Side-chain changes in a minibinder against an HPt domain-containing protein

The starting design was an 87-residue minibinder that laid its first two helices against a largely helical surface of its target, an HPt domain-containing protein from Gammaproteobacteria. All structures and binding effects here are model predictions, and experiments might show something different.

Target sequence: MHITYWTTPLHRHNSNNSVLSRIAMPIDTAQLQNLINLLGADMLQRVRQSFLEDSEPKIAQLKHAIAERDFAAIEQLSHSLKSASSNLALTELAAELAQLEAQATAHNDADFQRLYDNIESLYVQSVKALSDYF

Starting design: MKKLKKAFKKIVEFFLKNKSDEFFQAFGVVVDIVDKVEKGEGEVSDELIQKLEEFVDMFVEESGDEEAVEAVEDLHKNLKQYANKKQ

Backbone model:
């Protein structure tokens, strides 16, 4: 199984291969296989669907909270999304959310927009990669 | 080992049916513990056991499924015995 399904729209990048390598594999496949071993693929797909239903509105709420500089909401949403992402082997998304959570806790908004842009991009790619894995 | 995985699946099925707000937090805790016990590797910390106990109390209080409650209680008992023997 190749990653061809998730690269179809990415004909345009700024030729620096460091950008591609940062997004190439957003899933820890060993962790995901372990989850399959524990739950079975059918049950894990149900957990994936629950994640999608929970996370999609929270990503939108996070954008709103950042626009309003609601540090408590940013911290709470980032923490919730980080926990769910980490538990489904979406390790790169979880790492970006951890950074945003830490900066919200510190009331440091200097990187909020950059971190959110990374999170949104990783979320889209992580959801697609997780779906393609099944 | 088979009983542990069976109990875990019933717990996950219960949470998926009931759409608990704490699902992913509880899911992660239970996955970590079950994985450690199944592989016989690592330590289950007192903090992790405490989180499991909070989950068990919530689950027993909210569930009307006697088989699922039994599975959760069996999981809790097995994990406490595992943690005590590692000490």
């Amino acid at each position: 199984m190749h990653i061809t399904y998730w690269t179809t729209p990415l004909h345009r990048h700024n030729s620096n291969n460091s950008v591609l390598s940062r997004i190439a594999m957003p899933i820890d496949t060993a962790q995901l296989q372990n989850l399959i071993n524990l739950l079975g693929a059918d049950m894990l797909q149900r957990v994936r669907q629950s994640f999608l239903e929970d996370s999609e509105p929270k990503i939108a709420q996070l954008k709103h909270a950042i626009a309003e500089r609601d540090f408590a909401a940013i911290e709470q949403l980032s923490h919730s999304l980080k926990s769910a992402s980490s538990n489904l082997a979406l390790t790169e998304l979880a790492a970006e959310l951890a950074q945003l959570e830490a900066q919200a806790t510190a009331h440091n908004d200097a990187d909020f927009q950059r971190l959110y842009d990374n999170i949104e991009s990783l979320y889209v790619q992580s959801v697609k990669a997780l779906s393609d894995y099944f | 080992m088979k009983k542990l995985k069976k109990a875990f699946k019933k717990i996950v099925e219960f949470f998926l049916k009931n759409k608990s707000d704490e699902f992913f937090q509880a899911f992660g805790v239970v996955v970590d513990i079950v994985d450690k016990v199944e592989k016989g590797e690592g330590e289950v910390s007192d903090e992790l056991i405490q989180k499991l106990e909070e989950f068990v109390d919530m689950f027993v209080e909210e569930s009307g499924d006697e088989e699922a409650v039994e599975a959760v209680e069996d999981l809790h008992k097995n994990l406490k015995q595992y943690a005590n023997k590692k000490q």

Along the binder's first helix, K5, F8, K9, V12 and L16 followed a strip formed by target L38, L39, M43, R46 and V47. In the connecting loop, binder K19 made a salt bridge with target E53. On the second helix, F23, F27 and V31 together covered target L35, L39, V47 and N87. Binder F24 rested on target S50, F51 and A84 with a backbone hydrogen bond to N87, and binder D35 hydrogen-bonded to target N34. Each design below changed the parent, meaning the best binder up to that point.

The first design carried F27->K and K39->R, and it ranked far worse. Binder F27 had lain against target L35, L39, V47 and N87, whereas K39 only grazed target N34. The variant could not be placed reliably. Burying a charge among leucines and valine is a likely cause, though the changes were not tested separately.

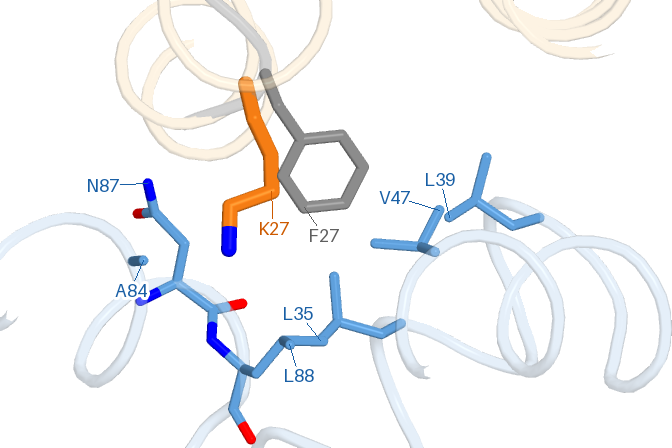
F27->K overlaid on the parent's pose near target L35, L39, V47 and N87, with the old side chain gray, the new one orange and target residues blue. Only one of the repeated predictions is pictured each time, with dashes for its possible hydrogen bonds; the description keeps to bonds found in a majority of the models.

F24->Y with G28->L also ranked far worse and gave no trustworthy pose. Tyrosine added a hydroxyl to the ring that had met target F51 and A84, and leucine added bulk where glycine had skimmed target N87. Either could have crowded the interface.

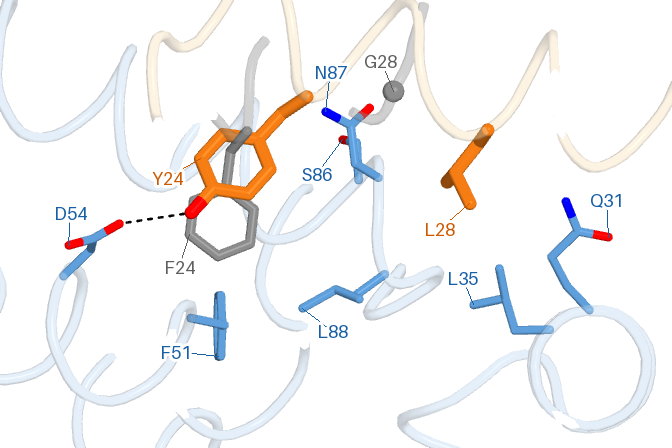
F24->Y and G28->L near target L35, F51, N87 and L88.

Combining E13->I with F24->L left the ranking about level, and the parent stayed. Binder I13 settled onto target M43, which glutamate had hardly reached. L24 kept target A84 and the backbone bond to N87 but gave up S50 and F51, while binder K19 switched from target E53 to S50 and D54. Gains and losses may have cancelled.

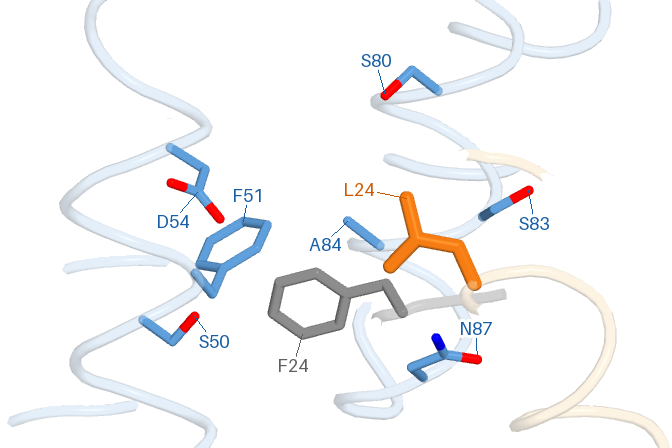
F24->L among target S50, F51, A84 and N87.

V12->I and F24->M together were expected to hurt. Binder I12 held target L39 but lost M43, and M24 retained only target A84. Binder L16 also slipped off target V47, and K19 lost its salt bridge. Despite some new contacts elsewhere, the hydrophobic surface seemed less well covered.

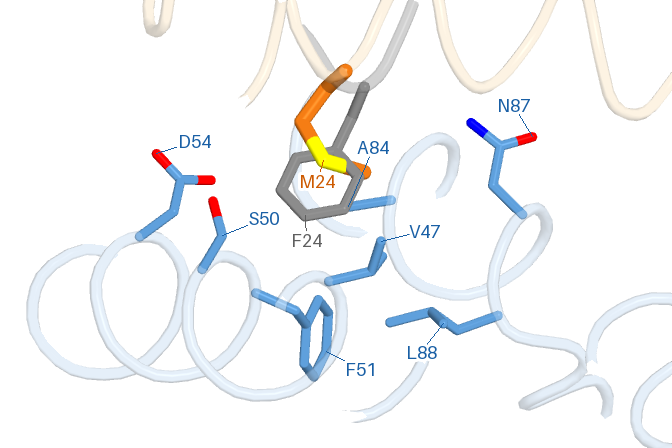
F24->M beside target S50, F51, A84 and N87.

The design with K5->S and E38->R ranked worse. Binder S5 traded lysine's packing against target L38 for a hydrogen bond to that residue's backbone. Binder R38 reached over to bond with target N34, which lost its bond to binder D35. New hydrogen bonds need not pay for what they displace, especially where water competes for them.

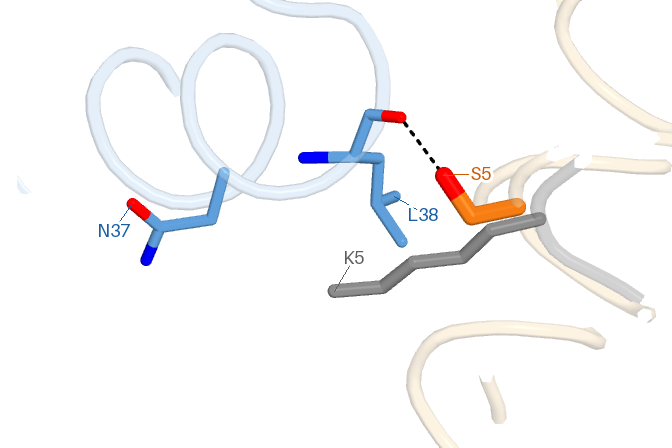
K5->S next to target N37 and L38.

E13->R paired with D35->N ranked below the parent, with no dependable pose. Binder E13 had been at the edge of target M43 and R46, so arginine may have met charge repulsion. Asparagine could in principle have kept aspartate's hydrogen bond to target N34, and its part remained unclear.

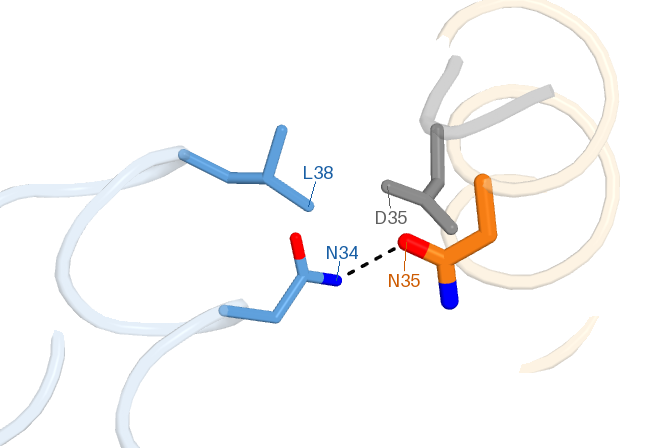
D35->N with target N34 and L38.

Next came L16->V and K39->E, which were expected to hurt. Binder L16 had leaned on target R46 and V47, while K39 was peripheral. The shorter valine, also less suited to a helix, may have fallen short of that patch, but the pose was too uncertain to tell.

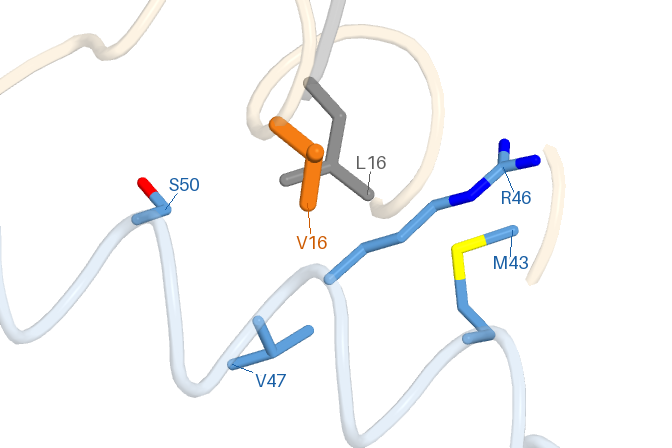
L16->V near target M43, R46, V47 and S50.

With F24->W and V34->Y, the design ranked better and became the parent. Binder W24 kept target F51 and A84 and now met V47 in place of S50. Binder Y34 lay against target L38, which valine had only brushed, and K9 gained a hydrogen bond to the backbone of target L39. The larger rings plausibly covered enough nonpolar surface to offset lost polar links to target E53 and N34, though neither could be credited alone.

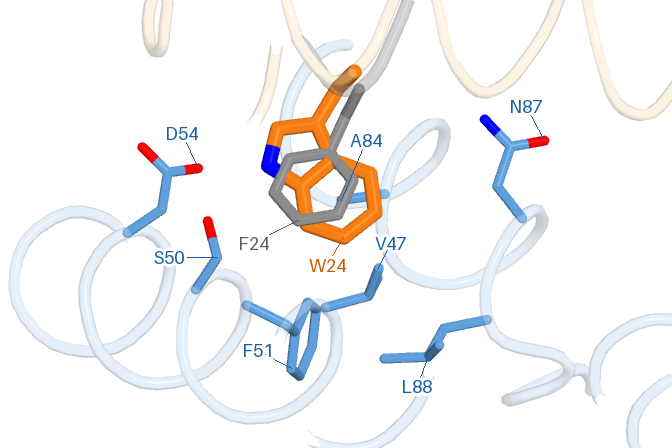
F24->W among target V47, F51, A84 and N87.

On this parent, E13->S and V31->Y ranked far worse. Binder V31 had touched target L35, and tyrosine extended that to Q31, N34 and L38, hydrogen-bonding to N34. Serine, however, nearly lost the contact that E13 made with target M43 in this parent, and binder K9 lost both target M43 and its bond to the L39 backbone. A loosened first helix may have outweighed the tyrosine's contacts.

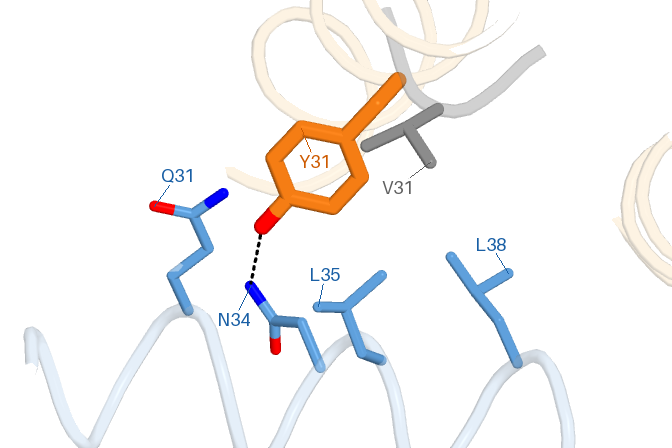
V31->Y beside target Q31, N34, L35 and L38.

N18->T and Q25->E made little difference to the ranking and were not kept. Neither position had a lasting contact with the target before or after. Nearby, binder D21 picked up polar links to target K58 and S80, with no evident net benefit.

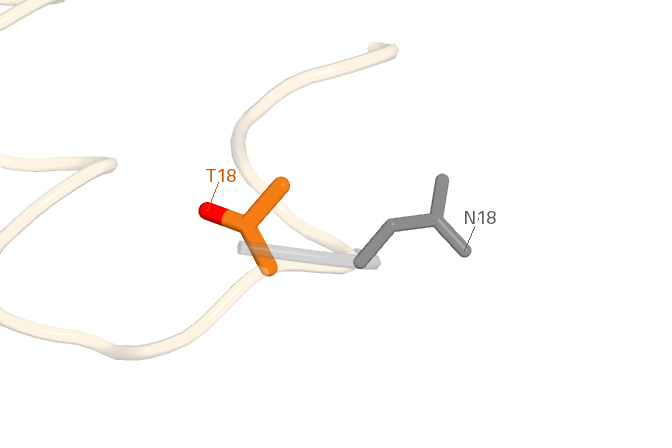
N18->T with the parent overlaid on the new pose and no target residue close enough to draw.

V12->W together with G28->N was expected to hurt greatly. No reliable pose emerged. Binder V12 had fitted against target L39 and M43, and G28 had sat just at the reach of target N87. Both replacements were much larger, so a lack of room at either site is a reasonable guess.

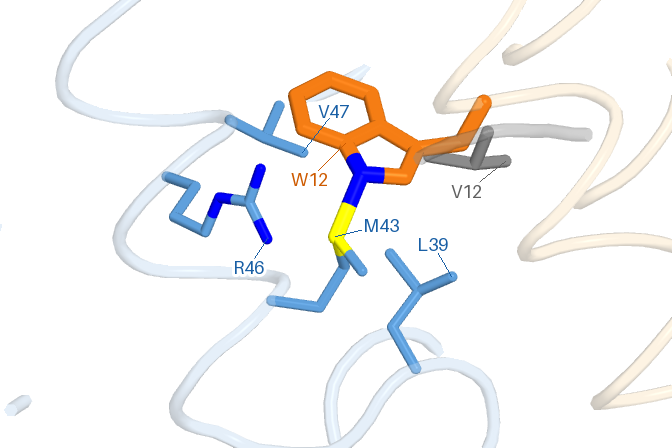
V12->W near target L39, M43, R46 and V47.

F27->L with V31->Y ranked better, and both changes were carried forward. Binder L27 kept target N87 but let go of L39 and V47. Y31 spread across target Q31, N34 and L35 and hydrogen-bonded to N34, as binder D35 again did. The same tyrosine had fared very differently alongside E13->S. Here the first helix kept its contacts, which may explain the contrast and shows why a paired result cannot condemn one change.

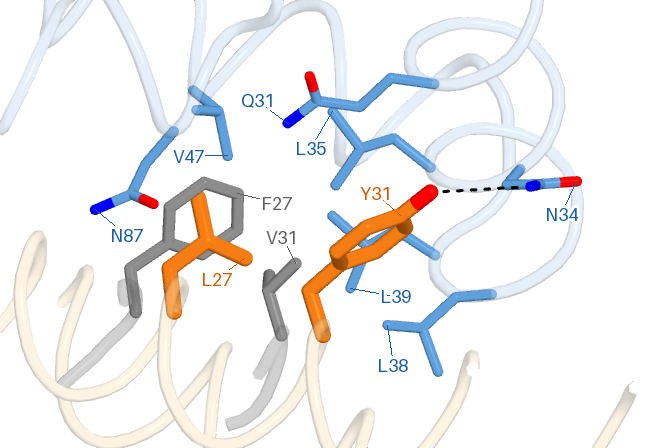
F27->L and V31->Y with target Q31, N34, L35, L39, V47 and N87.

The pair E13->R and K39->R ranked worse. In this parent, binder E13 formed a salt bridge with target R46. Arginine still touched target M43 but put a positive charge beside R46, and binder K9 lost its bond to the backbone of target L39. Since binder R39 scarcely reached target N34, the charge reversal was the likelier cause.

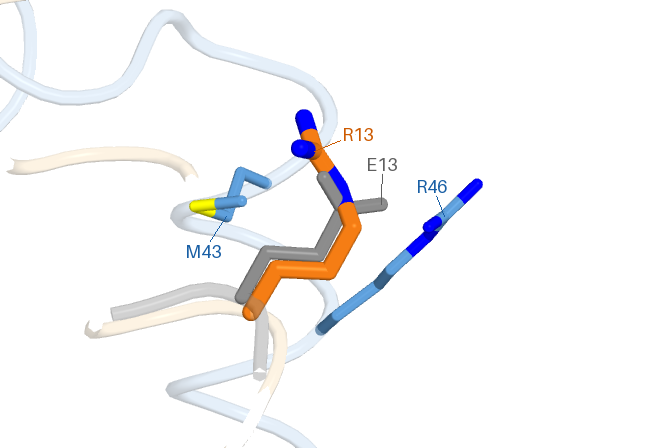
E13->R beside target M43 and R46.

After F8->M and L27->F, the design ranked about the same, so the parent was retained. Binder M8 took over the contact with target L38. The restored F27 reached target L35, L39 and V47 as well as N87, while binder F23 left V47. Phenylalanine at 27 could thus coexist with Y31, at least alongside M8, which argued against a simple clash between the rings.

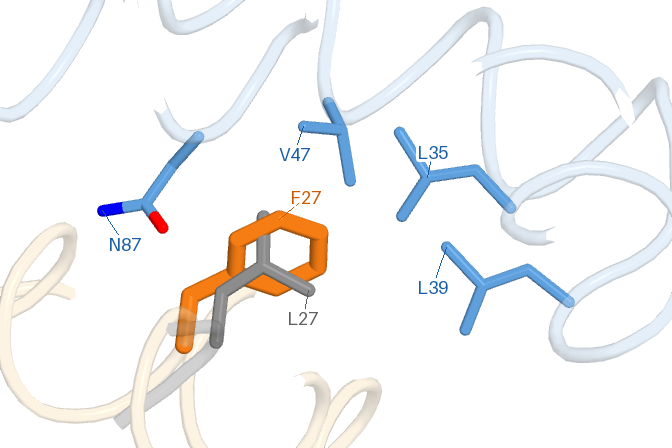
L27->F among target L35, L39, V47 and N87.

K5->R and F23->L were expected to hurt. In the parent, binder K5 hydrogen-bonded to the backbone of target N37, whereas arginine rested on L38 instead. Binder L23 no longer reached target V47, and the links from binder K9 to the L39 backbone and from E13 to target R46 also went. Losses on both helices left the blame undecided.

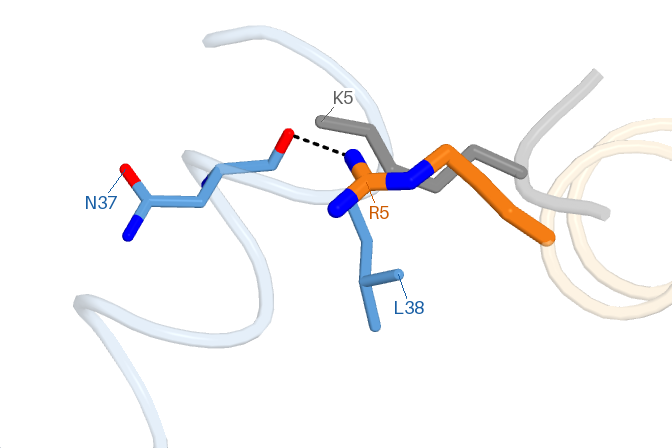
K5->R next to target N37 and L38.

K9->R and D35->M ranked better and were kept. Where binder K9 had bonded to the backbone of target L39, arginine bonded to that of N37, L38 and L39, although it left M43. Its broad guanidinium group probably suited the carbonyls exposed at the end of this target helix. Binder M35 replaced a hydrogen bond to target N34 with packing, and either change could have contributed.

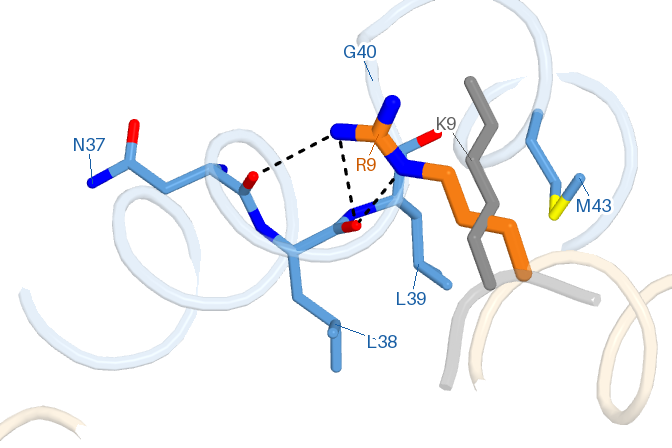
K9->R near target N37, L38, L39, G40 and M43.

That design was the best overall, carrying K9->R, F24->W, F27->L, V31->Y, V34->Y and D35->M. It ranked far better than the start, and its interface was predicted with confidence.

Final design: MKKLKKAFRKIVEFFLKNKSDEFWQALGVVYDIYMKVEKGEGEVSDELIQKLEEFVDMFVEESGDEEAVEAVEDLHKNLKQYANKKQ

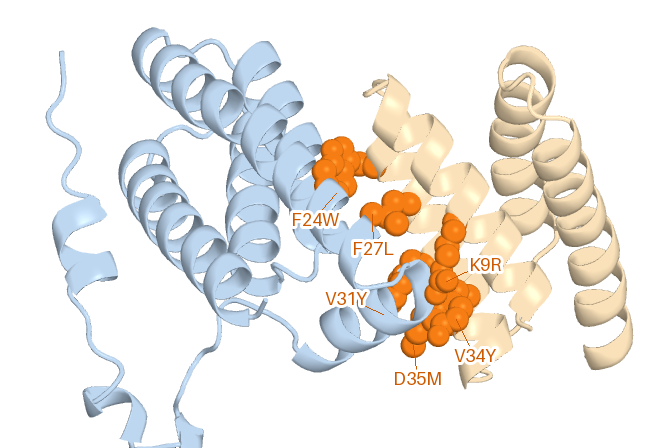
The whole final complex, with the target pale blue, the binder pale orange and side chains that differ from the start as orange spheres.

Against this target, the predictions favored broad hydrophobic cover with well-placed polar groups at its edges. On the binder's second helix, that meant aromatic rings: F23 on target V47, W24 on target V47, F51 and A84, Y31 on target Q31, N34 and L35, and Y34 on target L38. Binder position 27 accepted leucine or phenylalanine, and M35 lay against target N34. On the first helix, nonpolar F8, V12 and L16 covered the target strip from L38 to V47. Around them, binder K5 and R9 donated hydrogen bonds to the target backbone at N37 to L39, while binder E13 and K19 paired with target R46 and E53.

Because changes came in pairs, the things to avoid are inferences. The predictions disfavored designs with a charge at binder position 27, arginine or serine at 13, larger side chains at 12 or 28, smaller ones at 16 or 23, or serine or arginine in place of K5. They favored adding aromatic contact on the second helix while the first stayed seated around target L39.